Designing a nanobody against a cupredoxin domain protein

The target is a cupredoxin domain-containing protein from Robiginitomaculaceae. Its binding site spans strands and loops, and combines hydrophobic side chains with charged ones.

Target sequence: MTRFPTHHFRLGNFGLGSTGAKALLISLIAFPAGVLAQSQDVITISQKKRKYAPGAVTIKTGDKLRIVNDDIFLHHAFIDEETMTFDSGSMEEGETRDIEFTAAGSFQVRCAIHPKMRLDVTVE

Starting nanobody sequence: EVQLVESGGGLVQPGRSLTLSCAASGFTVSTERMGWYRQAPGKQRELVAAIFRTIIFYADSVKGRFTISRDNAKNSIYLQMNSLRPEDTALYYCAAFDFPTDDEYWGQGTQVTVSS

Co-folded model of the target and the binder:
Amino acid sequence: MTRFPTHHFRLGNFGLGSTGAKALLISLIAFPAGVLAQSQDVITISQKKRKYAPGAVTIKTGDKLRIVNDDIFLHHAFIDEETMTFDSGSMEEGETRDIEFTAAGSFQVRCAIHPKMRLDVTVE
Amino acid sequence: EVQLVESGGGLVQPGRSLTLSCAASGFTVSTERMGWYRQAPGKQRELVAAIFRTIIFYADSVKGRFTISRDNAKNSIYLQMNSLRPEDTALYYCAAFDFPTDDEYWGQGTQVTVSS
């Protein structure tokens, strides 16, 4: 976990036009609606020894998983749920695939080649 | 109870074709992950082909020669094996995997021998 366990937000690069709000009338909102845009996290998941590592994650809507084949043999990641499908195709050693989750819910990432491989994804 | 029964094995000459069948009972082939595996003498069991809903996988050694298919009405899967080679000689197993429970089911196997 590279993020510090701080509860403080940094509004990082400020001022993309925030100074353009001329407040003749002091706008009680000094921040545009775009300030609510959150950072998108990319969470890396390894395929190693015919397992997803970690085997379960909780992420936010809009986040991505980056699946990395860390085995020397093929993997084939997929999701086949009523609300979401994904199919990586065959993944050679060292290949990666990104999966973006746009809706809240519970999903499983499986492998079409190795049926016992499962990653449980909770999207909040 | 889940049962898988393979048939269609035999002795054939190189270059010929065989069709293997796997009749399933106790579950529905249309929604489950199923596949064909083979084990040659002195070798480890290997995946040959798999089908799961719309996803099909073939081992590199059989691509273009073998075709897996499903017949939902007969609750069966098939392996069409064309252009058979001596190295395809093995005991061929049908397998099914239930993703929700992680249960796996195996047939008894059908022998395929490719020899002159």

Residues are numbered sequentially along each chain, not by an antibody scheme. The target offers hydrophobic Leu74, Phe78, Ala112, Ile113 and Pro115, acidic Asp80, and basic Arg110, Lys116 and Arg118. Every complex here is a computed model, and every binding outcome a prediction rather than a measurement. Each design makes substitutions in the template, the best binder so far, which is initially the starting nanobody.

Q: What does serine in place of Arg53 do?

A: It is predicted to leave binding about the same. In CDR2, Arg53 rests against the target's Asp80 and forms a salt bridge with it. The serine design cannot be placed reliably on the target, but the outcome suggests that this bridge adds little here. The template keeps arginine.

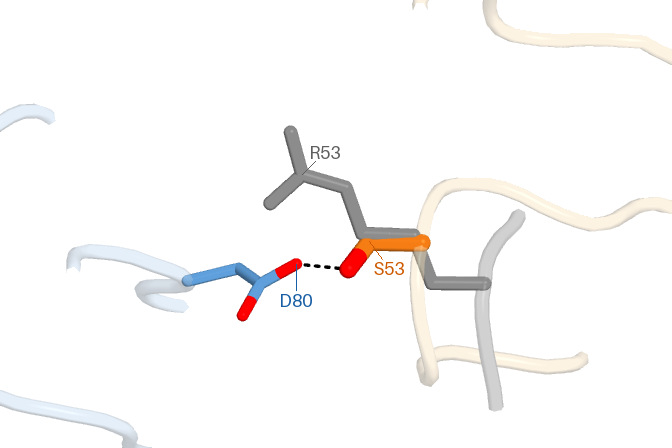
Serine in place of Arg53 near the target's Asp80, with the old side chain gray, the new one orange and the target residue blue. Throughout, dashed lines are the polar contacts of just the one model drawn; the text goes by what most predictions agree on, which may be fewer bonds.

Q: What about glycine in place of Ala50, leucine in place of Phe52 and valine in place of Phe99?

A: Together they are predicted to weaken binding. In CDR2, Ala50 only grazes the target's Ala112, while Phe52 lies against its Phe78. Phe99, in CDR3, meets the target's Phe78 and Arg110. The new pose is uncertain. Losing two aromatic rings is a plausible cost, although no single substitution can be blamed.

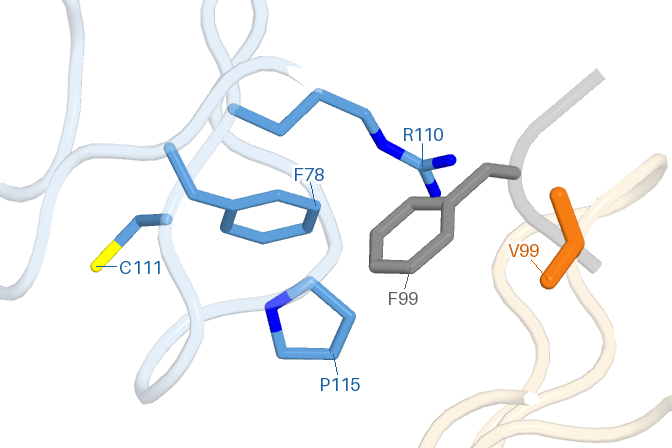
Valine in place of Phe99, with the target's Phe78, Arg110, Cys111 and Pro115.

Q: How does the binder fare with alanine in place of Ile55 and lysines in place of Phe97 and Phe99?

A: It is expected to be a weaker binder. Ile55 of CDR2 and Phe99 both touch the target's Phe78, and Phe97 of CDR3 covers its Pro115. No dependable pose emerges, but trading hydrophobic surface for positive charge probably suits this partly basic site poorly.

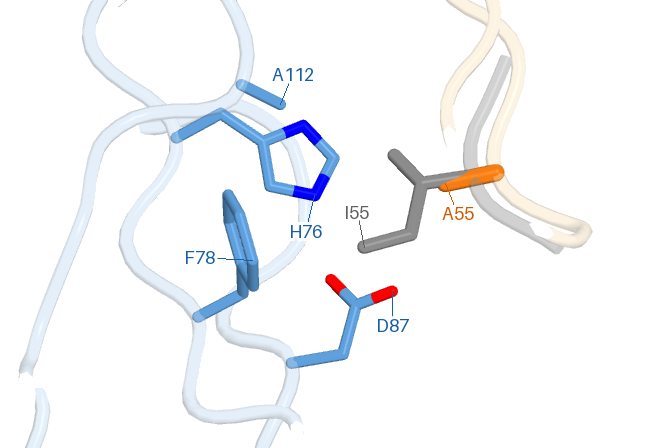
Alanine in place of Ile55, overlaid on the earlier pose, with the target's His76, Phe78, Asp87 and Ala112.

Q: What follows from phenylalanine in place of Arg33?

A: This is predicted to strengthen binding greatly, and the design becomes the template. Arg33, in CDR1, hydrogen-bonds to the backbone of the target's Ala112 and leans on its Pro115. Phenylalanine gives up the bond but keeps the proline contact. The binder shifts, bringing its Phe52 against the target's Arg110, Cys111 and Pro115, while its Arg53 and Asp102 lose their salt bridges. Aromatic faces sit well on proline rings, so better packing may outweigh those losses.

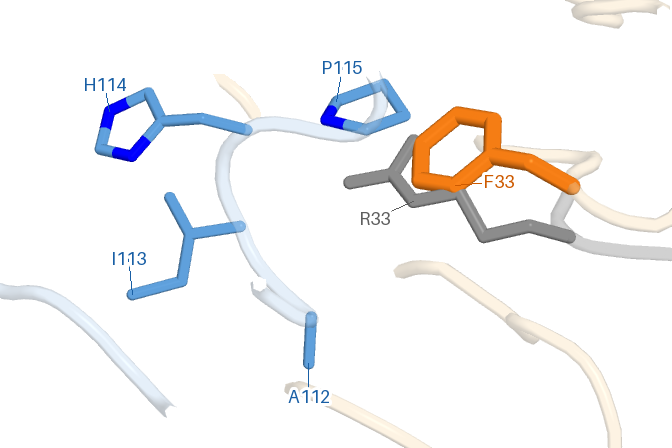
Phenylalanine in place of Arg33, with the target's Ala112, Ile113, His114 and Pro115.

Q: What is the effect of isoleucine in place of Phe52?

A: It is expected to reduce affinity. Phe52 touches the target's Phe78, Arg110, Cys111 and Pro115, whereas isoleucine, in a shifted pose, meets Phe78 and Asp80. The binder's Ile55 also leaves the target's Phe78. Although its Phe33 gains contacts, a branched side chain seems a poor replacement for the flat ring.

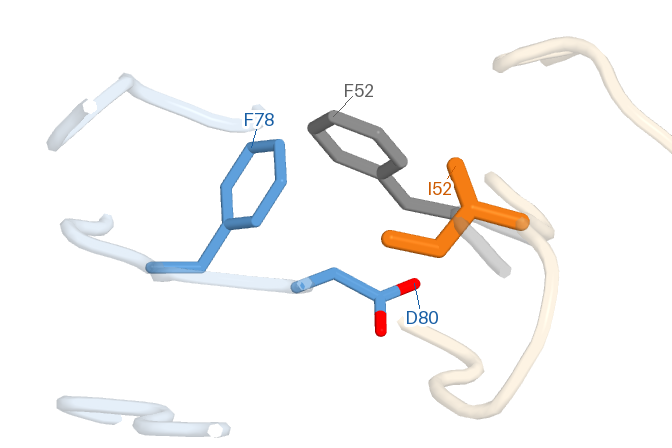
Isoleucine in place of Phe52, with the old binder overlaid on the new pose near the target's Phe78 and Asp80.

Q: What happens with isoleucine in place of Phe33, leucine in place of Phe52 and glycine in place of Ile55?

A: The combination is predicted to impair binding severely. The binder adopts a different pose, in which residue 33 leaves the target's Pro115 and just brushes its Asp80. Leucine retains only the contact with the target's Phe78, and glycine has no lasting partner. All three side chains shrink, so the cost may be shared.

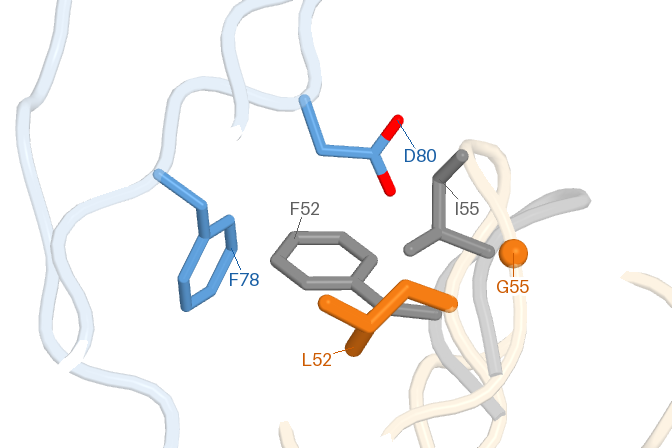
Leucine and glycine in place of Phe52 and Ile55, with the old binder overlaid on the new pose near the target's Phe78 and Asp80.

Q: And valine in place of Phe33, histidine in place of Thr54 and leucine in place of Phe99?

A: This design is expected to be a much weaker binder. In the template, both phenylalanines lie against the target's Pro115, and Thr54 of CDR2 hydrogen-bonds to its Asp80. Disrupting these contacts could explain the drop, but there is no trustworthy new pose to confirm it.

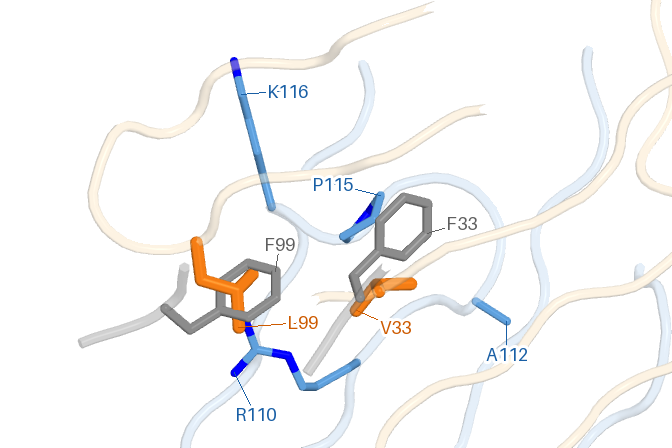
Leucine in place of Phe99 and valine in place of Phe33, with the target's Arg110, Ala112, Pro115 and Lys116.

Q: What does tryptophan in place of Phe52 do?

A: It is predicted to weaken binding sharply. Like isoleucine, tryptophan meets the target's Phe78 and Asp80 but loses its Arg110, Cys111 and Pro115. The pose shifts, and the binder's Thr54 loses its backbone hydrogen bond to the target's Asp80. Being aromatic is apparently not enough here, as size and shape also seem to count.

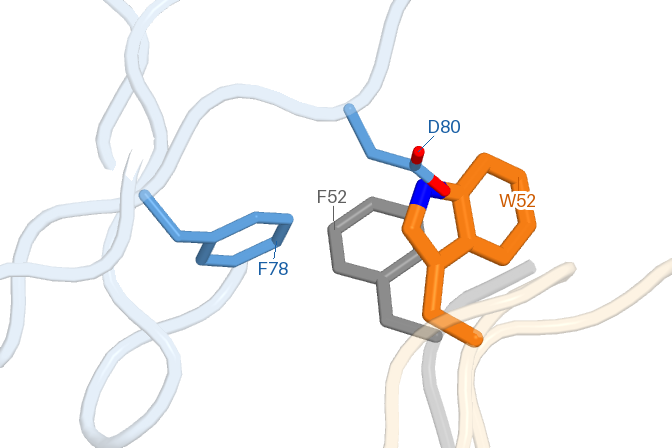
Tryptophan in place of Phe52, with the old binder overlaid on the new pose near the target's Phe78 and Asp80.

Q: How does methionine in place of Ala50 fare?

A: It is predicted to impair binding. Alanine scarcely reaches the target's Ala112, while the longer methionine settles on its Pro115. Despite some new contacts elsewhere, the binder's Phe52 parts from the target's Arg110, Cys111 and Pro115. Methionine may gain its contact by displacing a more useful neighbor.

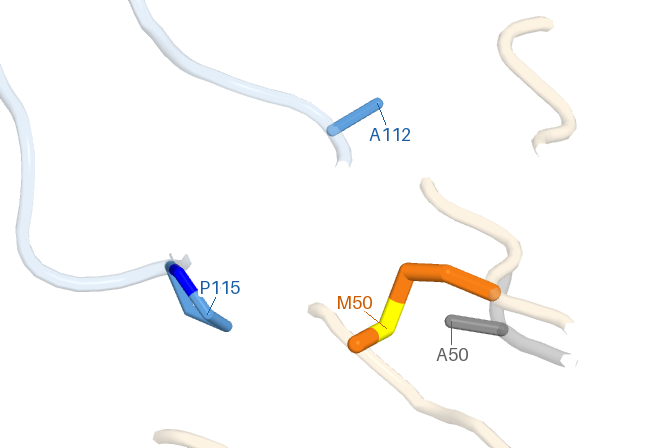
Methionine in place of Ala50, with the target's Ala112 and Pro115.

Q: What comes of arginine in place of Pro100?

A: It is expected to enhance affinity, and this design becomes the template. Neither residue at this CDR3 position holds a contact with the target, so the effect appears indirect, perhaps through freeing the backbone from proline's constraint. As the pose shifts, the binder's Phe33 reaches the target's Ile113, and Arg53 regains its salt bridge to the target's Asp80. The binder's Phe52 trades the target's Arg110, Cys111 and Pro115 for Ala112.

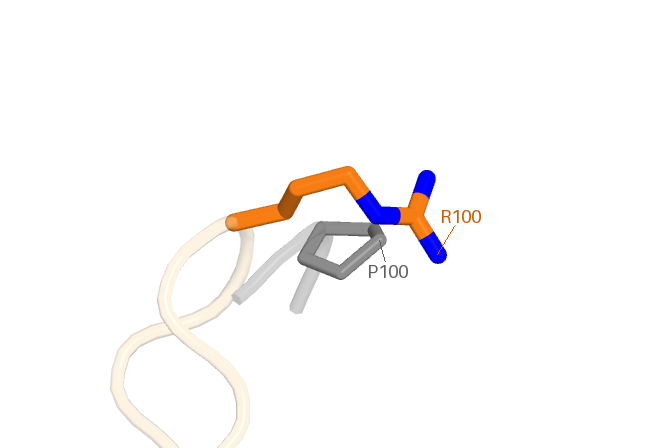
Arginine in place of Pro100, with the old binder overlaid on the new pose.

Q: What about arginine in place of Phe97?

A: This is expected to reduce affinity greatly. Phe97 rests on the target's Pro115 and Lys116. The arginine design has no reliable pose, but it removes a ring and adds positive charge near a lysine, both probably unfavorable.

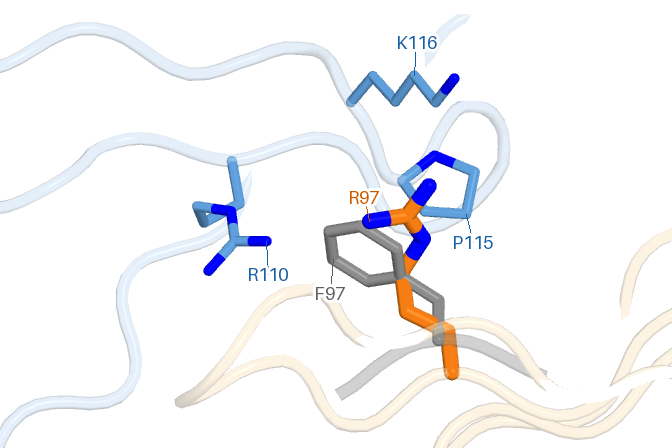
Arginine in place of Phe97, with the target's Arg110, Pro115 and Lys116.

Q: What happens with glutamine in place of Asp102?

A: The substitution is predicted to weaken binding greatly. In the current template, Asp102 of CDR3 forms salt bridges with the target's Arg110 and Arg118. Neutral glutamine manages only a hydrogen bond to the latter, and the binder's Ile55, Phe57 and Phe97 lose some packing. A hydrogen bond apparently cannot stand in for the charge.

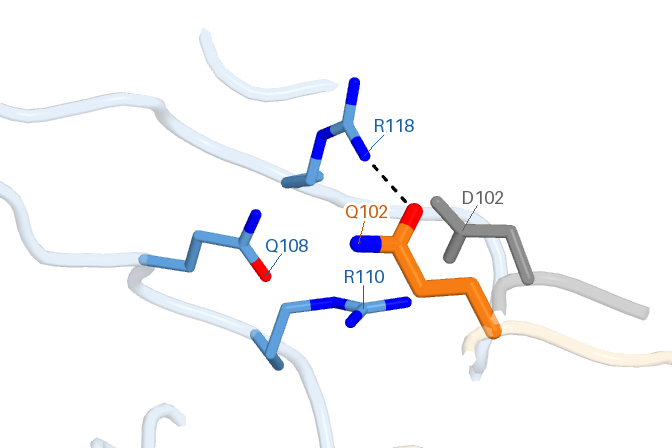
Glutamine in place of Asp102, with the target's Gln108, Arg110 and Arg118.

Q: What do asparagine in place of Ser30 and tyrosines in place of Phe57 and Phe97 do?

A: They are expected to leave affinity essentially unchanged, so the template stays. Residue 30, in CDR1, has no persistent target contact in either form. Tyr57, in CDR2, keeps the contacts with the target's Leu74 and Ile113, and Tyr97 those with its Pro115 and Lys116. The added hydroxyls seem to be tolerated.

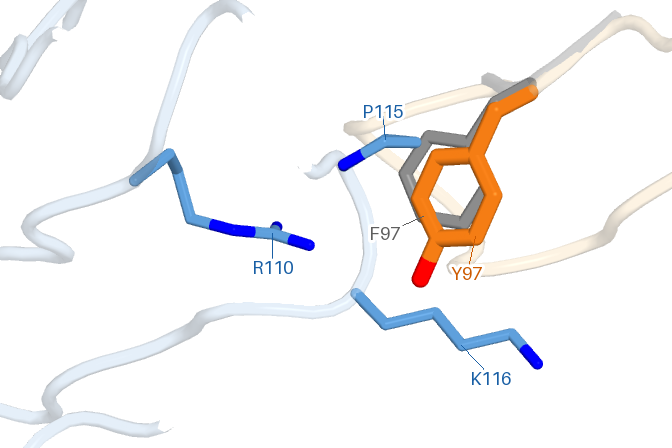
Tyrosine in place of Phe97, with the target's Arg110, Pro115 and Lys116.

Q: How does glutamate in place of Phe97 fare?

A: The design is expected to be a far weaker binder. Glutamate still touches the target's Pro115 and Lys116, and adds salt bridges to its Lys116 and Arg118. However, the binder's Phe33 and framework Leu47 leave the target's Ile113, and Phe99 leaves the target's Pro115. With either charge faring badly at position 97, a neutral ring seems worth more than new salt bridges.

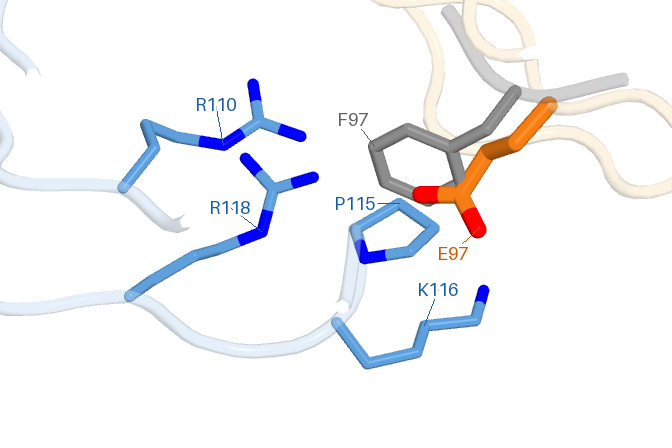
Glutamate in place of Phe97, with the target's Arg110, Pro115, Lys116 and Arg118.

Q: What is the effect of methionine in place of Phe33?

A: It is predicted to impair binding severely. Methionine keeps the target's Pro115 but exchanges its Ile113 for Ala112. The pose shifts, drawing the binder's Phe52 and Ile55 off that alanine and toward other partners. A flexible chain, whether methionine or the original arginine, may brace this target loop less well than a ring.

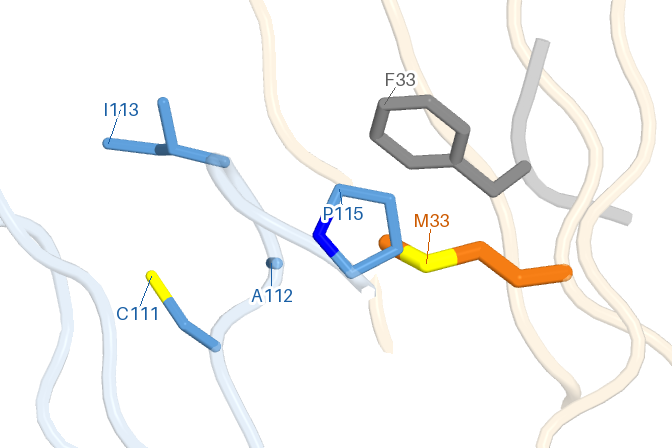
Methionine in place of Phe33, with the target's Cys111, Ala112, Ile113 and Pro115.

Q: What does leucine in place of Phe52 do on its own?

A: It is expected to reduce affinity sharply. Phe52 now spans the target's Phe78 and Ala112, while leucine meets its Phe78 and Asp80. The binder moves, and its Ile55 loses the target's His76 and Ala112. Isoleucine, tryptophan and leucine all end up beside the same aspartate, suggesting that phenylalanine's shape helps hold the pose.

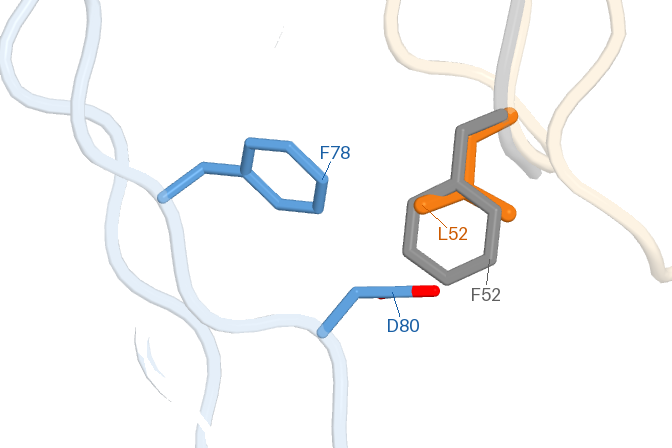
Leucine in place of Phe52, with the old binder overlaid on the new pose near the target's Phe78 and Asp80.

Q: What follows from glycine in place of Asp102?

A: This is predicted to weaken binding greatly. The salt bridges to the target's Arg110 and Arg118 vanish, and glycine merely skims its Lys116. The binder's Phe99 also loses its backbone hydrogen bond to the target's Arg110, so aspartate may help position neighboring contacts too.

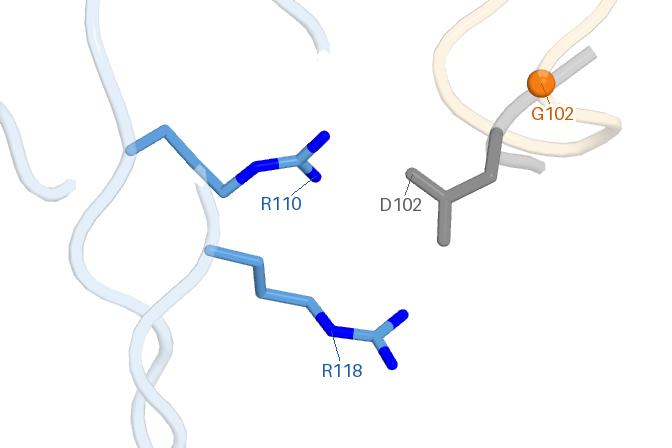
Glycine in place of Asp102, with the target's Arg110 and Arg118.

Q: What about tryptophan in place of Phe33, tyrosine in place of Phe57 and histidine in place of Phe97?

A: Together they are predicted to improve binding, and all three enter the template. Trp33 stays on the target's Pro115, gives up its Ile113 and hydrogen-bonds to the backbone of its Ala112. His97 stays on the target's Pro115 and Lys116 and adds a hydrogen bond to that proline's backbone. Tyr57 retains the target's Leu74 and Ile113. Rings bearing an NH group can both pack and donate a hydrogen bond, which may explain the gain, though the individual contributions are not separated.

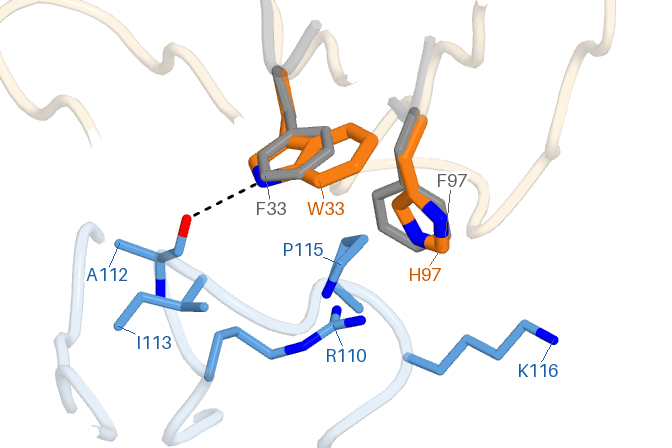
Tryptophan in place of Phe33 and histidine in place of Phe97, with the target's Ala112, Ile113, Pro115 and Lys116.

Q: What comes of threonine in place of Asp102?

A: The result is expected to be a much weaker binder. Where aspartate pairs with the target's Arg110 and Arg118, threonine hardly reaches the latter. As with glutamine and glycine, the missing negative charge is the likely cause.

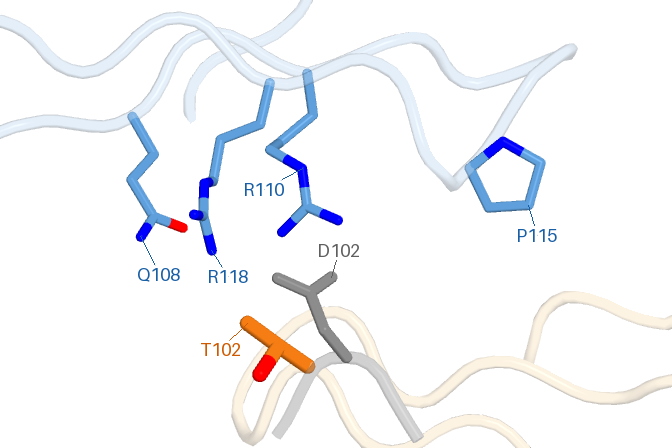
Threonine in place of Asp102, with the target's Gln108, Arg110, Pro115 and Arg118.

The best design overall carries Trp33, Tyr57, His97 and Arg100, and is expected to be a far stronger binder than the starting nanobody. Its interface is modeled with confidence.

Final sequence: EVQLVESGGGLVQPGRSLTLSCAASGFTVSTEWMGWYRQAPGKQRELVAAIFRTIIYYADSVKGRFTISRDNAKNSIYLQMNSLRPEDTALYYCAAHDFRTDDEYWGQGTQVTVSS

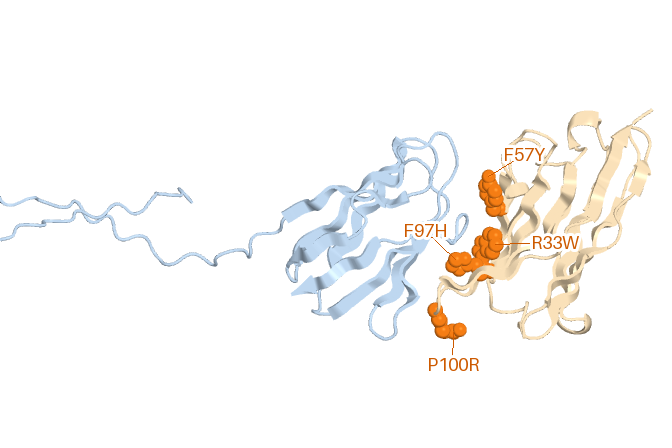
The final complex, with the target pale blue, the binder pale orange and the side chains that differ from the start as orange spheres.

The predictions favor a binder that surrounds the target's Pro115 and Phe78 with aromatic rings. Binder position 33 does well with phenylalanine or tryptophan, and position 97 with a neutral ring. The best combination uses Trp33 and His97, which also hydrogen-bond to the target's backbone. Position 52 prefers phenylalanine to every alternative tried, while position 57 accepts phenylalanine or tyrosine against the target's Leu74 and Ile113. The binder's Ile55 and Phe99 look worth keeping, although they are only ever changed alongside other residues.

Among the binder's charged residues, the predictions favor Asp102 facing the target's Arg110 and Arg118, and arginine over proline at position 100, apparently for indirect reasons. They argue against removing the charge at 102, adding one at 97, replacing the rings at 33 or 52 with aliphatic chains, and crowding position 50 with methionine.